Interviewer: The target is a bacterial polymerase nucleotidyl transferase domain-containing protein.

Target sequence: METISAVGSLEDLIDTIRVEKAALADQYAIRSLGVFGSFVRGEAAAESDLDLLVEFSTPPTLFEFVRLQNELSDRLGLKVDLVMKSALKPTIGKQILEEVILI

Starting binder sequence: SPEKPHSDFTPAEQAKAKEYAYELDEAAAERGLSYEKALAFAKAFYRLVVGDGEIGKIDEVYEEVKRQIQQQ

Predicted complex (target, then binder):
Amino acid sequence: METISAVGSLEDLIDTIRVEKAALADQYAIRSLGVFGSFVRGEAAAESDLDLLVEFSTPPTLFEFVRLQNELSDRLGLKVDLVMKSALKPTIGKQILEEVILI
Amino acid sequence: SPEKPHSDFTPAEQAKAKEYAYELDEAAAERGLSYEKALAFAKAFYRLVVGDGEIGKIDEVYEEVKRQIQQQ
């Protein structure tokens, strides 16, 4: 039963991300935010990046995108790798969309 | 990421940074840069203005990044 903390940890992480999404959504016009990658697959290590998939209701500049990524990293205490859904390439995007957990 | 103060840019400073960001995105598009290359310039601009630099040097940083984009 070594998975209880991992499951609780993912649920706690998602709850934390939800709070930060709510705090930032208006400023950055966030339409949706989801988690994918190693954290969802239960493969995360101590130094793993947190992979987040984002959609915007109003397209940001790339500067605003970078600023959001850095603000999320600061607020969550993890290195966030933010990916724009509109920038997904077809092959990689299929896997991401199949596993993403929307917040 | 560099050590970051909790910078509370004034609304005017934020508006200037946003305006320059739009212009740099447009310059990258005019040069036909890939998304990845345009993103790299946006990261450089952010680092120089917000991370390591001073907001008071934003004009100089903007002109240099714009020049580098135009040299692509």

All structures and binding effects here are computed, not measured.

What happens on changing the binder's histidine 6 to tryptophan?

Designer: It is predicted to boost binding, making this mutant the current lead. His6, in a loop, has no lasting target contact, whereas Trp6 lies against the target's Phe63 and Arg67. A broader aromatic side chain probably suits that surface. Meanwhile, binder Tyr22 loses contact with target Thr61.

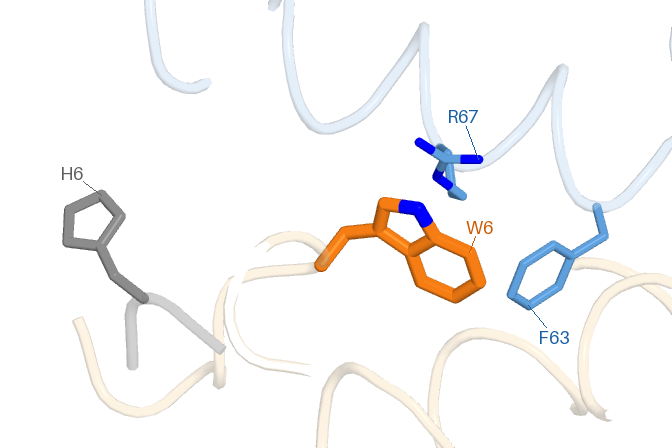
Histidine 6 to tryptophan near target Phe63 and Arg67, with the old side chain gray, the new one orange and target residues blue. Dashes in these pictures mark polar contacts in a single prediction; only those that persist from model to model count as bonds in the text.

Interviewer: And the binder's aspartate 25 to asparagine?

Designer: Predicted binding is far weaker, with no reliable bound arrangement, so aspartate stays. From the first helix, Asp25 touches target Thr61 and Leu62 and hydrogen-bonds to the Leu62 backbone. Asparagine is similar in size but neutral, suggesting that this bond needs a charged acceptor.

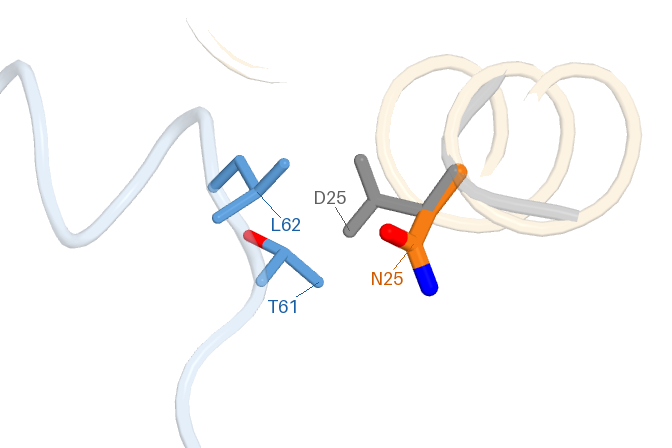
Aspartate 25 to asparagine, with target Thr61 and Leu62.

Interviewer: What about alanine 21 to tyrosine, in the same helix?

Designer: That is a large predicted loss, and the lead stands. Ala21 rests against target Phe63, while the mutant cannot be placed with confidence. There is probably no room for a ring.

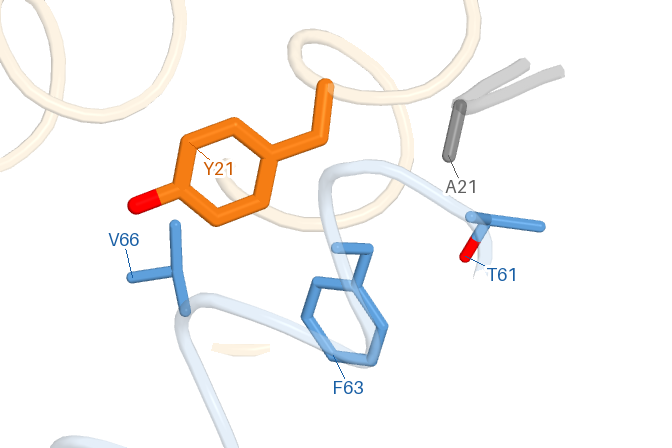
Alanine 21 to tyrosine, with target Thr61, Phe63 and Val66.

Interviewer: How does alanine 42 to glutamine fare?

Designer: It is predicted to destabilize the complex severely and is dropped. Ala42, in the second helix, sits against target Leu62. The mutant has no dependable fit, perhaps because a longer, polar side chain crowds this greasy contact.

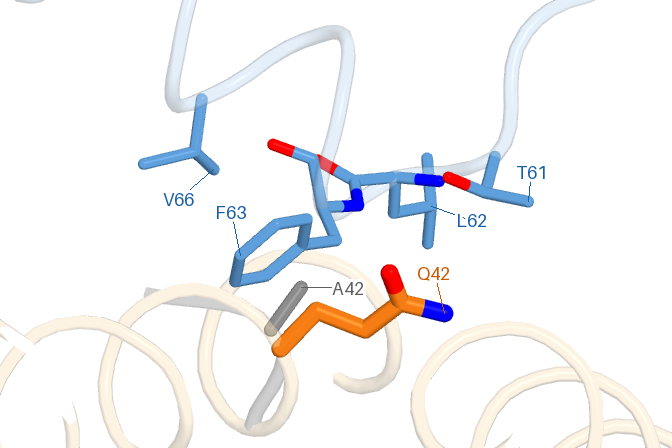
Alanine 42 to glutamine, with target Thr61, Leu62, Phe63 and Val66.

Interviewer: And valine 50 to glutamine?

Designer: It is predicted to diminish binding greatly, so valine remains. Val50, in the second helix, only grazes target Phe63, yet the mutant's placement becomes uncertain. So light a contact does not explain the loss.

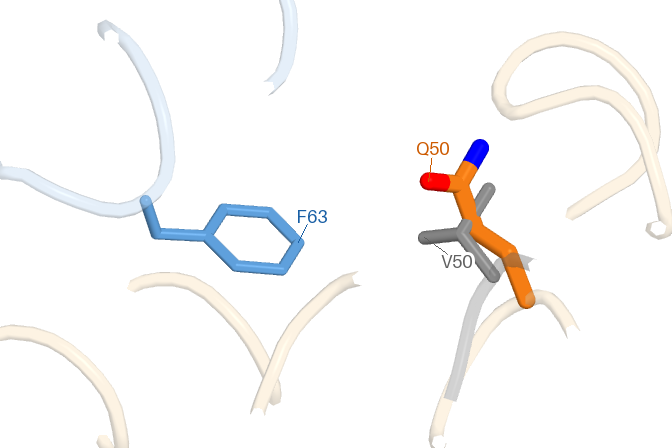
Valine 50 to glutamine, with target Phe63.

Interviewer: What does alanine 42 to valine do?

Designer: Predicted binding is much weaker, with no convincing complex, and Ala42 stays. Valine is hydrophobic, like target Leu62, so its branched bulk is the likelier problem at that contact.

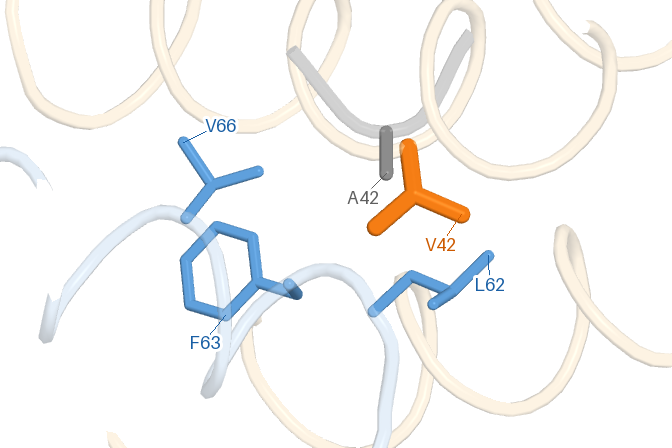
Alanine 42 to valine, with target Leu62, Phe63 and Val66.

Interviewer: How about phenylalanine 9 to leucine?

Designer: It brings a predicted gain, and Leu9 joins Trp6 in the current lead. Neither side chain at this loop position touches the target consistently, so the contacts offer no explanation.

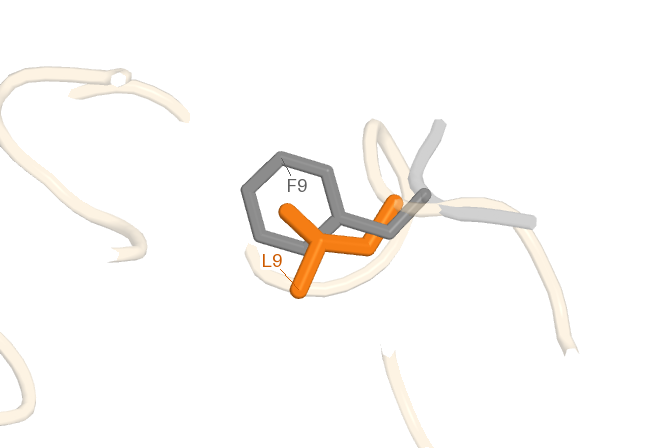
Phenylalanine 9 to leucine, with no target residue near enough to draw.

Interviewer: What about lysine 18 to aspartate together with glycine 51 to arginine?

Designer: The pair is predicted to stabilize the complex, and both carry forward. In the first helix, Lys18 puts a positive charge near target Arg67, while Asp18 forms a salt bridge with it. In the second, Gly51 has no regular partner, but Arg51 lies against target Asn70, hydrogen-bonds to it and forms a salt bridge with target Asp74. Binder Tyr35 also gains contact with target Met84. Better charge matching plausibly helps, though neither replacement can be credited alone.

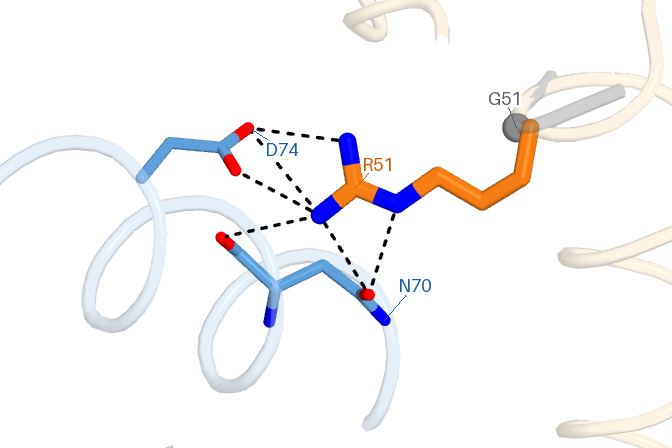
Glycine 51 to arginine, with target Asn70 and Asp74.

Interviewer: And tryptophan 6 to aspartate with aspartate 18 to tryptophan?

Designer: Together they are predicted to be very harmful, leaving no trustworthy arrangement, and neither is kept. In the lead, Trp6 covers target Phe63 and Arg67, and Asp18 pairs with that arginine. Ring and charge apparently cannot trade places, although either replacement could be responsible.

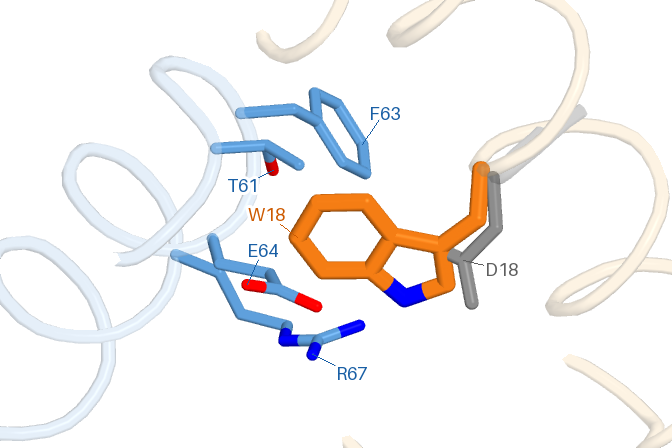
Aspartate 18 to tryptophan, with target Thr61, Phe63, Glu64 and Arg67.

Interviewer: What comes of alanine 42 to leucine?

Designer: A large predicted loss, so the lead is unchanged. Alanine's contact with target Leu62 gives way to an uncertain placement. With glutamine and valine faring similarly, the space seems too tight for larger side chains, polar or not.

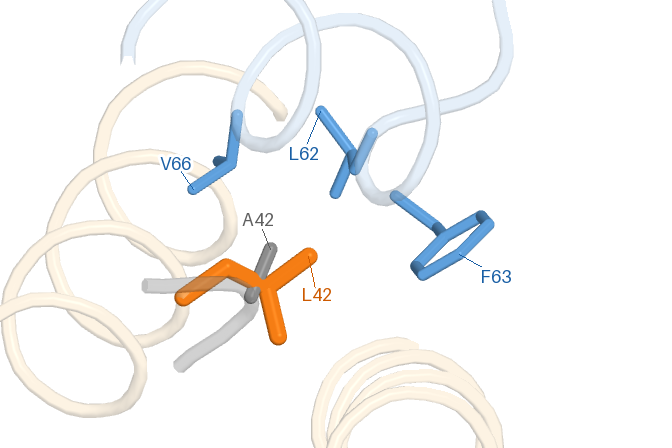
Alanine 42 to leucine, with target Leu62, Phe63 and Val66.

Interviewer: And alanine 17 to valine?

Designer: It is predicted to be harmless but no improvement, so alanine stays. Ala17, in the first helix, just brushes target Phe63, and valine meets it more fully. Binder Asp25 gains a hydrogen bond to that residue's backbone, but binder Arg51 loses its hydrogen bond and packing with target Asn70. These changes may cancel.

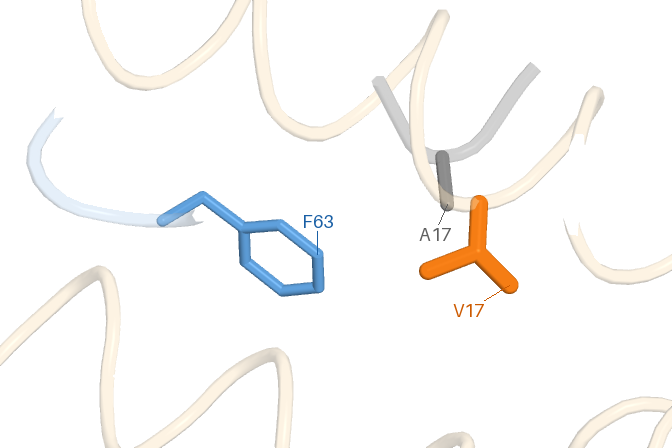
Alanine 17 to valine, with target Phe63.

Interviewer: How does arginine 51 to tyrosine compare?

Designer: Predicted binding is weaker, and arginine is retained. Tyrosine still leans on target Asn70 but lacks the hydrogen bond to it and the salt bridge to target Asp74. This suggests that arginine's polar interactions matter beyond simple packing.

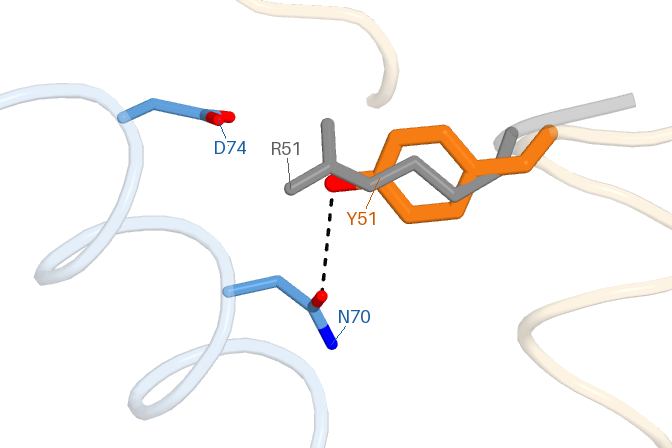
Arginine 51 to tyrosine, with target Asn70 and Asp74.

Interviewer: What about leucine 39 to alanine?

Designer: It is predicted to diminish binding sharply and is set aside. Leu39 reaches from the second helix to target Phe65, and without it no reliable complex emerges. Alanine is probably too short to maintain that hydrophobic contact.

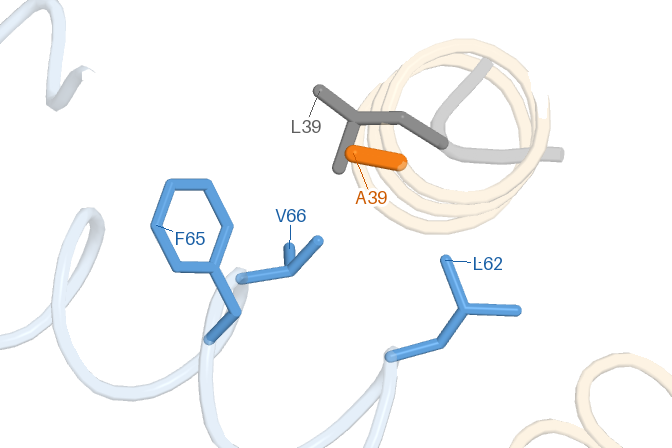
Leucine 39 to alanine, with target Leu62, Phe65 and Val66.

Interviewer: And tryptophan 6 to tyrosine?

Designer: Predicted binding is about the same, so the lead keeps Trp6. Tyrosine gives up target Phe63 but stays against target Arg67 and adds a hydrogen bond to it, which may compensate. Binder Tyr35 also loses contact with target Met84.

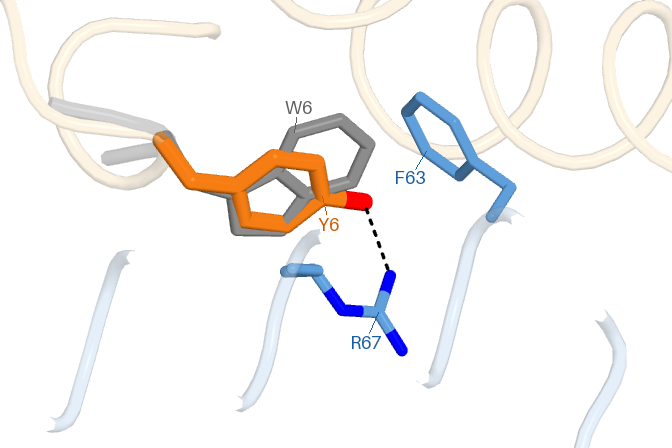
Tryptophan 6 to tyrosine, with target Phe63 and Arg67.

Interviewer: What does tyrosine 22 to lysine do?

Designer: It is predicted to be helpful and enters the current lead. Neither residue at this first-helix position holds a steady target contact here, and binder Tyr35 parts from target Met84. The contacts leave the gain unexplained.

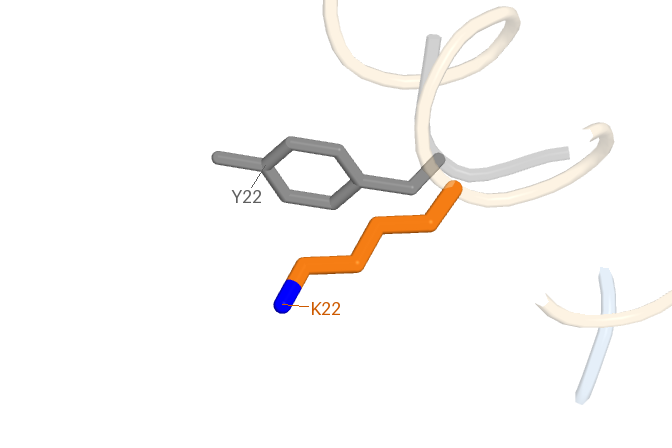
Tyrosine 22 to lysine, with no target residue close enough to show.

Interviewer: And alanine 21 to glycine?

Designer: Predicted binding is stronger, and glycine is kept. Ala21 presses on target Phe63, which Gly21 only skims. However, binder Ala17 now settles against that ring, and binder Lys22 and Asp25 gain packing with target Thr61. Removing the methyl group may let the helix sit closer, consistent with the predicted loss for bulky tyrosine.

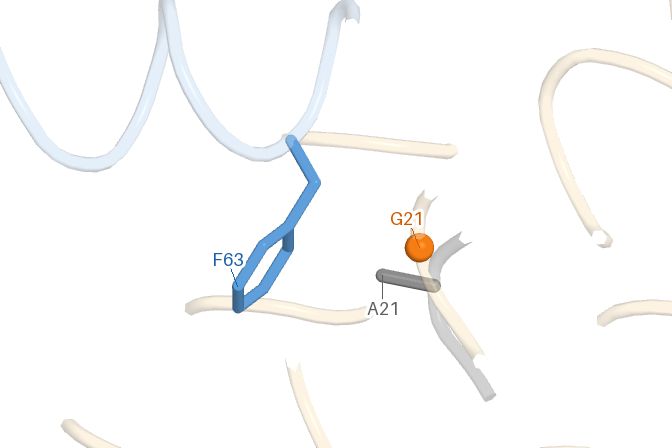
Alanine 21 to glycine, with target Phe63.

Interviewer: Which design is best overall?

Designer: That mutant, whose predicted binding is far stronger than the starting binder's, with a confidently modelled interface. It carries Trp6, Leu9, Asp18, Gly21, Lys22 and Arg51.

Its sequence: SPEKPWSDLTPAEQAKADEYGKELDEAAAERGLSYEKALAFAKAFYRLVVRDGEIGKIDEVYEEVKRQIQQQ

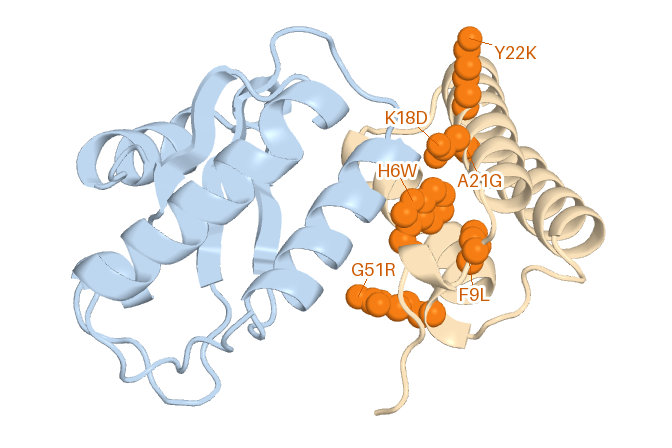
The whole final complex, with the target pale blue, the binder pale orange and side chains that differ from the start as orange spheres.

Interviewer: What does this target want from a binder?

Designer: The predictions favor a close hydrophobic fit over the target's helical Leu62, Phe63, Phe65 and Val66. On the binder, that means a sizeable nonpolar side chain at 39 but very small ones at 42 and 21, with alanine and glycine respectively the best tried. Binder Tyr35, Lys43, Phe45 and Tyr46 also cover this patch, and binder Glu36 pairs with target Lys89, though no mutant tests these.

Around that core, they favor binder Asp25 at the target's Leu62 backbone, tryptophan or tyrosine at 6 against target Arg67, and arginine at 51 for target Asn70 and Asp74. Aspartate at 18 complements target Arg67, although it is never tested alone. Binder Leu9, Lys22 and Val50 are preferred for less clear reasons. The predictions argue against adding bulk at 21 or 42, trimming Leu39, putting glutamine at 50, swapping the residues at 6 and 18, or removing the charge at 25 or 51.